The target was a 3-hydroxyacyl-ACP dehydratase from Flavobacteriaceae: MKIPITNLADLKKLLPHREPMMMVDSLLDFSEGKATVGFTILKDNLFVANNEFSETGLIEHMAQAAALYTGYKNYADNLPAKEGFIASIKTVSIQHLPKVNAYLKTEVAIVYELMHLTTVKLSIFNGNFEIANAEMNLMLNVS

The starting binder was a 112-residue nanobody (VHH): EVQLVESGGGLVQAGGSLRLSCVASGITLSGFSTAWYRQPPGNERDWVATILLGLPLYADSVKGRFTVSRDNAKNTLYLQMNSLEPEDTATYYCWDTGAGIWGQGTLVTVSS

Predicted complex (target, then binder):
């Protein structure tokens, strides 16, 4: 798979989620410890009400962005497909709920890594504005 | 070791009911996201229902017929399936964000 990944069939190889519960639509960039994830909010999305994408939707989007990072990292490292998973959510801050048709770019950054525990920072941007962020602990299965 | 074990599947007539269970061991089911998916014979896996931060969410095809719930004391996720239809025939899988794994699945067959 070649970056950027925008094909839904390829994303499904990296994530357990399926339509309509998918809250990411692209992997735009990837490097060691960082990734950029894209997501366009469509009118029929599960988390849209009154033209607005909900707080719960933003949290799920960030969780799926973290999972996409770990899914692609395993693919890129020629490791068996191991689904990334969230052991806990440390912090969440939401400043603004985006509207239908917003194109979100979410940055995933590793902030701490020890053994099988990885802490990531997620930052959602709508244009040049950060609208939400979170820190999450990911746990990868160790063989 | 972390395991998710689904049970409660079987053969049922259309209009009938089944209750599926998913018991987690080696980990406590997360408070974040725990879900049911299904794979119809010869088809891709479909999303059925999720408990996300305590909020139950359903695919349109099962709304009003299926209910997802959890029992924290038993570390178990449930799927109550009512008014079953032949298109509900599938292997049903449990998934939990904290566990990061699939269960083995339980087969539900709905006959007309």
């Amino acid at each position: 798979m070649k970056i950027p990944i925008t094909n839904l069939a390829d994303l499904k190889k990296l994530l357990p989620h399926r339509e309509p519960m998918m809250m990411v639509d692209s992997l735009l960039d990837f490097s060691e410890g960082k990734a950029t994830v894209g997501f366009t909010i469509l009118k029929d999305n599960l988390f849209v009400a009154n033209n607005e994408f909900s707080e719960t939707g933003l949290i799920e989007h960030m969780a799926q962005a973290a999972a996409l990072y770990t899914g692609y990292k395993n693919y890129a490292d020629n490791l068996p497909a191991k689904e990334g998973f969230i052991a806990s959510i440390k912090t969440v801050s939401i400043q603004h709920l985006p509207k239908v048709n917003a194109y979100l770019k979410t940055e995933v950054a590793i902030v701490y890594e020890l053994m099988h525990l990885t802490t990531v920072k997620l930052s959602i941007f709508n244009g040049n504005f950060e609208i939400a962020n979170a820190e999450m602990n990911l746990m990868l299965n160790v063989s | 070791e972390v395991q998710l074990v689904e049970s409660g599947g079987g053969l049922v007539q259309a209009g009938g009911s089944l209750r599926l269970s998913c018991v987690a061991s080696g980990i406590t089911l997360s408070g974040f996201s725990t879900a049911w998916y299904r794979q119809p014979p010869g088809n891709e896996r479909d999303w059925v229902a999720t408990i996300l931060l305590g909020l139950p969410l359903y695919a349109d095809s099962v709304k009003g017929r299926f209910t997802v719930s959890r029992d924290n004391a038993k570390n178990t996720l449930y799927l109550q399936m009512n008014s079953l239809e032949p298109e509900d025939t599938a292997t049903y899988y449990c998934w939990d964000t904290g566990a990061g794994i699939w269960g083995q699945g339980t087969l539900v067959t709905v006959s007309s």

The site consisted largely of target loops, alongside helical residues from Thr56 to Ala63. The binder's framework covered the target loop from Pro16 to Met21, its CDR1 and CDR2 lay against the helical residues and Phe47, and its CDR3 paired with the backbone of target Ile86. Residues are numbered sequentially along each chain, not by an antibody scheme. All structures and binding effects described here were inferred by computation, not observed.

## Round 1: G100W

The main finding for G100W, in CDR3, was that it weakened the predicted interaction. Binder Gly100 had only grazed target Glu83, Phe85 and Asn141, and with tryptophan no reliable pose emerged. The loop may have lacked room for so large a ring.

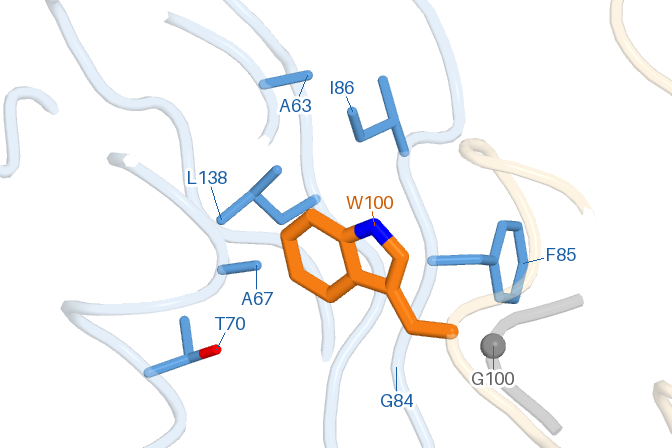
G100W near target Gly84, Phe85 and Ile86, with the old side chain in gray, the new one in orange and target residues in blue. Dashes in these pictures mark polar contacts in a single prediction; a bond that most other predictions lack is treated as absent in the text.

## Round 2: T97F

With T97F in CDR3, predicted affinity roughly matched that of the starting design, which remained the current lead. Binder Thr97 had rested on target Ile86 and shared a backbone hydrogen bond with it. Phenylalanine lost that bond but reached target Ala63 and Ala67 as well as Ile86, so the added packing may have offset the loss.

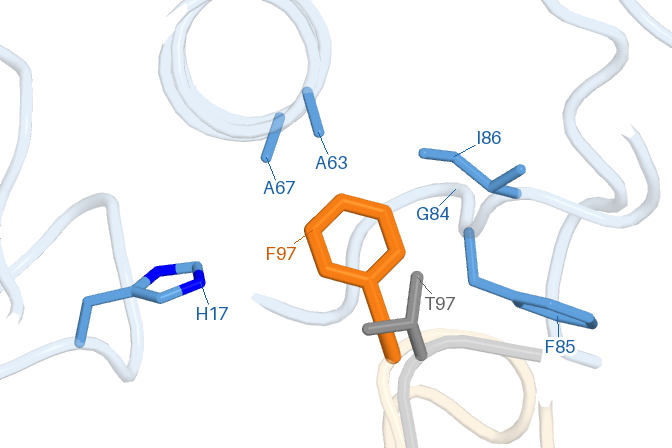
T97F among target Ala63, Ala67 and Ile86.

## Round 3: G100A

The G100A variant was predicted to bind far less tightly than the current lead. Glycine's glancing contacts again gave way to an uncertain pose. Since even a methyl group was costly, bulk alone seemed an unlikely explanation, and CDR3 may have needed a backbone conformation that glycine adopts most easily.

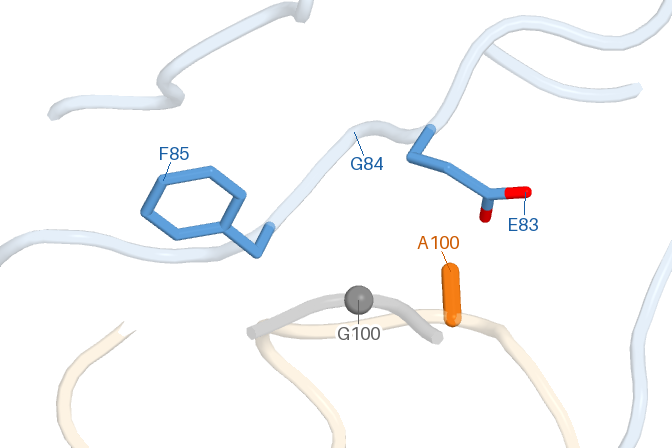
G100A beside target Glu83, Gly84 and Phe85.

## Round 4: T97V

T97V strengthened the modelled interaction and was carried forward. Like threonine, valine lay against target Ile86 and made the backbone hydrogen bond to it. The mutation exchanged a hydroxyl for a methyl group while preserving the β-branched shape, which plausibly suited this nonpolar neighbor better.

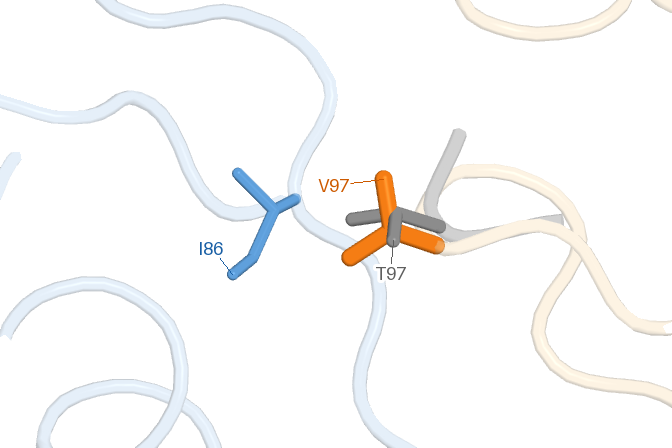
T97V next to target Ile86.

## Round 5: A99F

With A99F in CDR3, computed affinity fell below that of the current lead. Binder Ala99 had brushed target Phe85, whereas Phe99 made a backbone hydrogen bond to target Asn141. The ring found no packing partner, although the contacts did not clearly explain the decline.

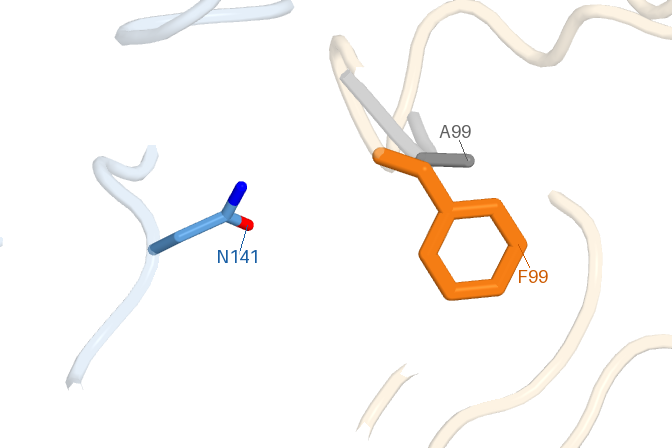
A99F with target Asn141.

## Round 6: S33K

The complex carrying S33K, in CDR1, was predicted to be far weaker than that of the current lead. Binder Ser33 had scarcely reached target Glu60. Lysine packed against it, formed a salt bridge with it and hydrogen-bonded to target His17, but the backbone bond between binder Val97 and target Ile86 disappeared. That loss, together with the cost of stripping water from a charge, may have outweighed the new interactions.

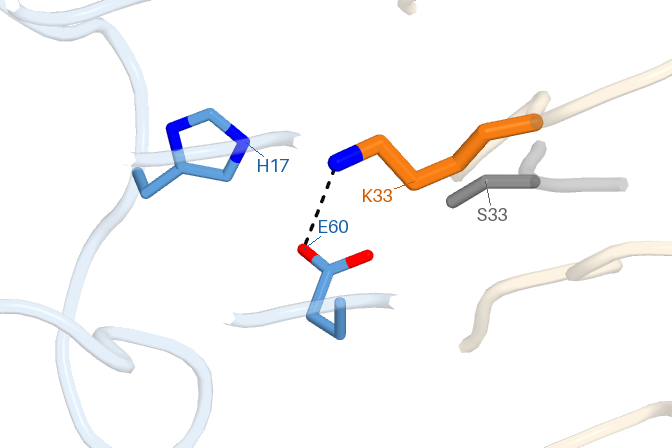
S33K with target His17 and Glu60.

## Round 7: L52P

The effect of L52P, in CDR2, was to weaken the predicted interaction greatly. Binder Leu52 had nestled against target Phe47, Thr56 and Glu60, whereas the proline variant could not be placed with confidence. Proline has less reach and restricts the backbone, so it may have both removed packing and distorted the loop.

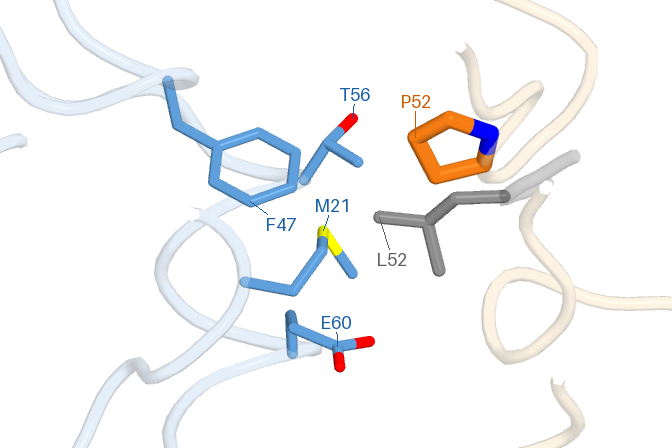
L52P among target Met21, Phe47, Thr56 and Glu60.

## Round 8: L57F

With L57F in CDR2, predicted affinity rose, and the mutation joined T97V in the current lead. Binder Leu57 had by then been touching target Met21 and Phe47, while phenylalanine contacted Phe47 and Thr56. An aromatic side chain may have offered the ring of Phe47 a broader, better-matched surface.

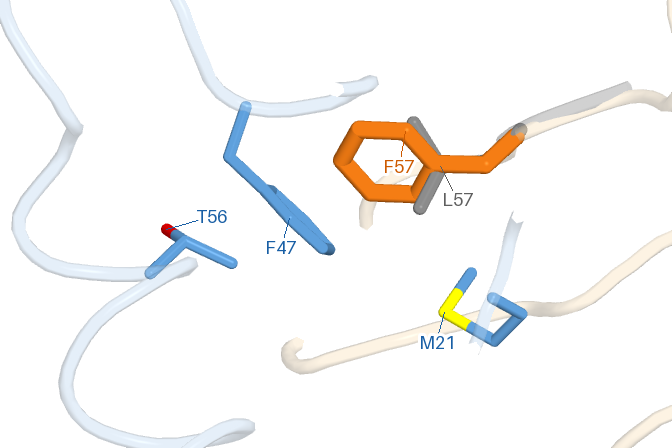
L57F with target Met21, Phe47 and Thr56.

## Round 9: L52I

The L52I variant was expected to bind less tightly than the current lead. Isoleucine retained leucine's contacts with target Phe47, Thr56 and Glu60 and added Met21, so lost partners could not explain the result. Branching closer to the backbone may have fitted this part of CDR2 less comfortably.

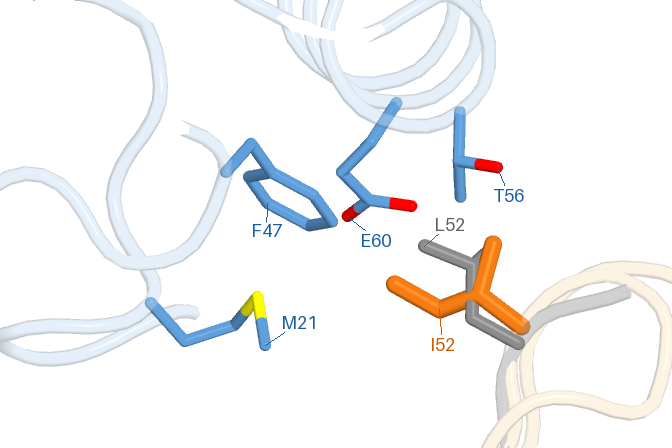
L52I among target Met21, Phe47, Thr56 and Glu60.

## Round 10: L53Y

L53Y, also in CDR2, sharply weakened the computed interaction. Binder Leu53 had packed against target Thr56 and Ile59, and tyrosine left the binding pose in doubt. Its longer, rigid ring and polar tip probably suited this patch poorly.

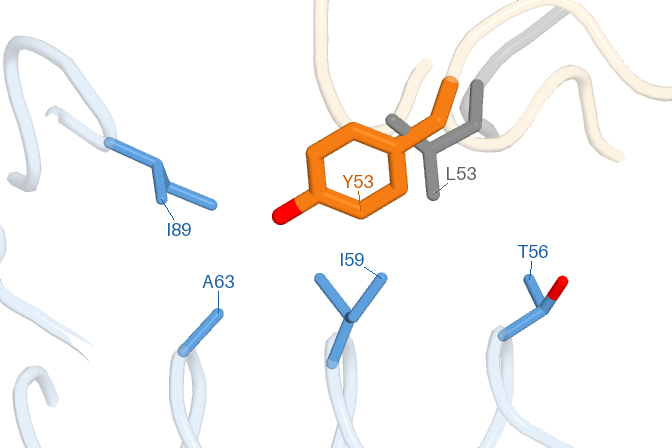
L53Y near target Thr56, Ile59, Ala63 and Ile89.

## Round 11: G31S

With G31S in CDR1, modelled affinity increased, and the mutation was kept alongside T97V and L57F. Neither glycine nor serine made a persistent contact with the target, so the interface offered no direct explanation. Serine, being less flexible, may have steadied the loop that presented binder Phe32.

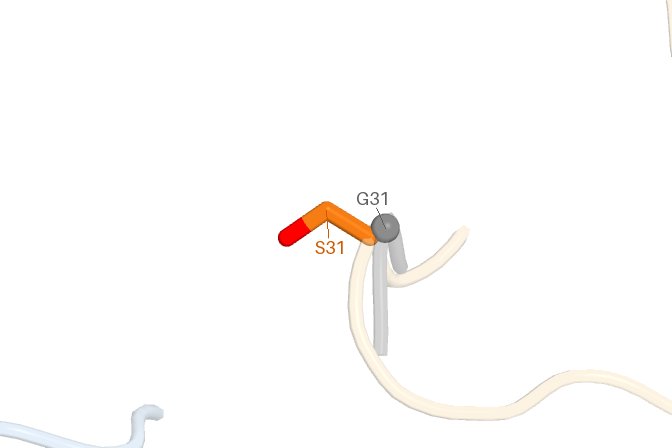
G31S, with no target residue close enough to be drawn.

## Round 12: L53Q

The target was predicted to hold the L53Q variant less tightly than the current lead. Where binder Leu53 had rested on target Ile59, glutamine only skimmed Thr56 and Ile59. Taken with the tyrosine result, this suggested a preference for an aliphatic side chain here.

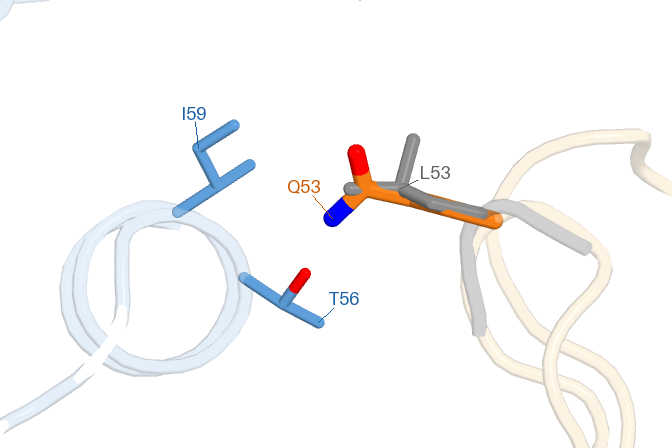
L53Q beside target Thr56 and Ile59.

## Round 13: V97R

The main finding for V97R was a much weaker predicted interaction. Arginine preserved valine's packing and backbone bond with target Ile86, adding a hydrogen bond to target His17 and a salt bridge with Glu60. Binder Phe32 also gained contact with Ile86. As with S33K, pairing with Glu60 apparently did not repay the cost of bringing a long, charged side chain into the interface.

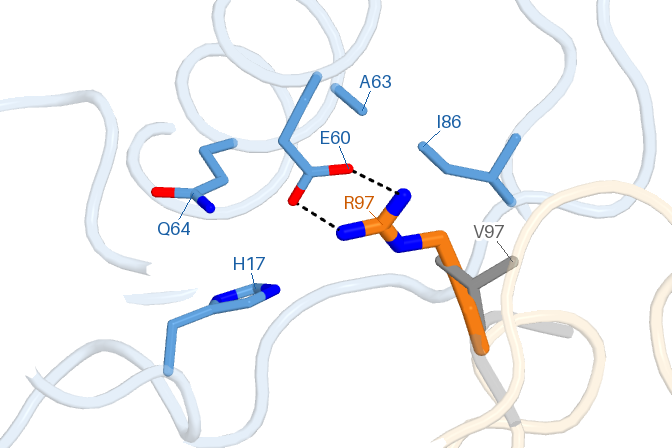
V97R among target His17, Glu60 and Ile86.

## Round 14: V97L

With V97L, computed affinity dropped far below that of the current lead. Leucine kept both interactions with target Ile86, but the binder's framework Arg45 lost its hydrogen bond to the backbone of target Pro16. The longer side chain may have shifted how the whole nanobody sat.

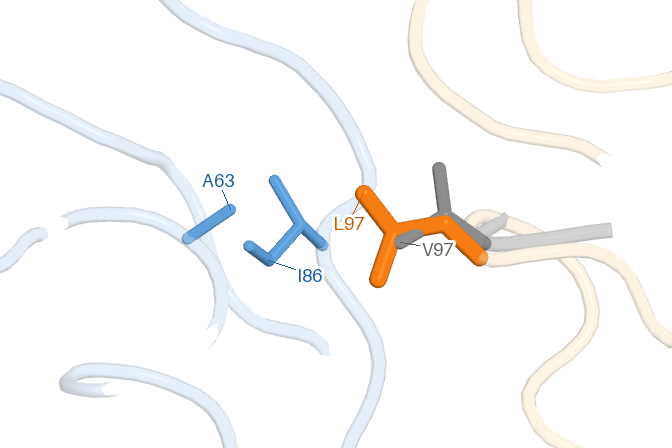
V97L with target Ala63 and Ile86.

## Round 15: V97H

The V97H variant was predicted to bind far less tightly than the current lead. Histidine lay against target Ala63 and gave up valine's contacts with target Ile86. Binder Gly98 took over the backbone bond, and binder Ile27 came to touch Ile86. This suggested that the loops had rearranged unfavorably around the polar ring.

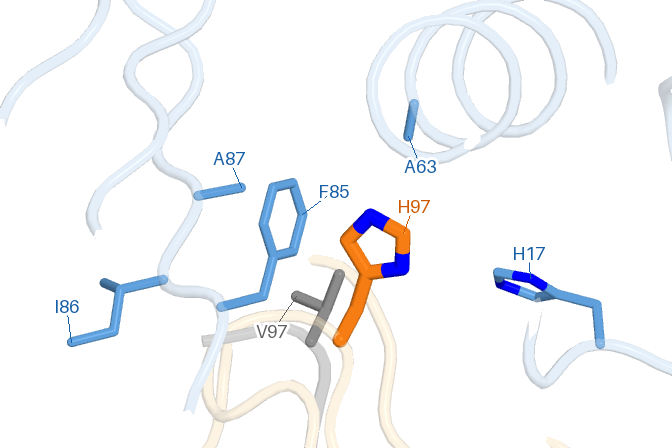
V97H among target His17, Ala63 and Ile86.

## The resulting design

The best design combined G31S, L57F and T97V: EVQLVESGGGLVQAGGSLRLSCVASGITLSSFSTAWYRQPPGNERDWVATILLGLPFYADSVKGRFTVSRDNAKNTLYLQMNSLEPEDTATYYCWDVGAGIWGQGTLVTVSS

It was predicted to bind far better than the starting nanobody, and its interface was modelled with confidence.

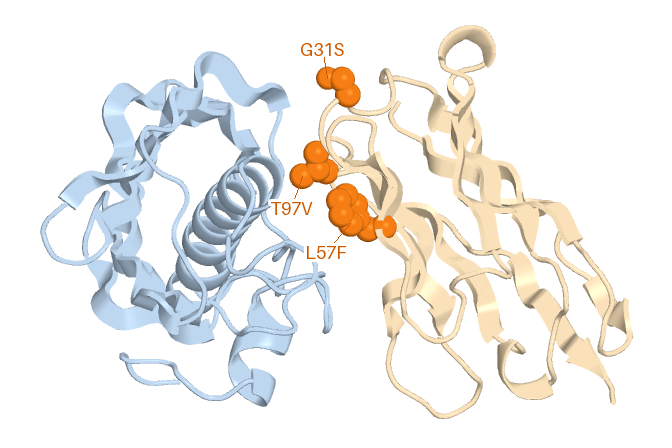
The final complex, with the target in pale blue, the binder in pale orange and the side chains changed by G31S, L57F and T97V as orange spheres.

## What the predictions favored

The modelled interface rested mainly on nonpolar and aromatic packing. Binder Phe32 covered target Ile59, Ala63 and Ile89, and binder Trp47 covered target Pro20, Met21 and Leu46. Binder Trp95 and Trp102 met target Pro16, while binder Tyr37 lay on target Arg18. Hydrogen bonds linked binder Arg45 to target Pro16 and binder Trp102 to target Glu83. These binder positions were not mutated, so their importance was inferred from contacts alone.

Among the binder positions tested, the predictions favored leucine at 52 and 53, phenylalanine at 57 against target Phe47, and a compact, nonpolar, β-branched valine at 97 against target Ile86. They also favored serine at 31 and retaining the small Ser33, Ala99 and Gly100. They disfavored proline or isoleucine at 52, polar groups at 53, and long cations reaching for target Glu60 from 33 or 97. Larger residues at 97 brought no predicted benefit: phenylalanine only matched threonine, and leucine, histidine and arginine fell far short of valine.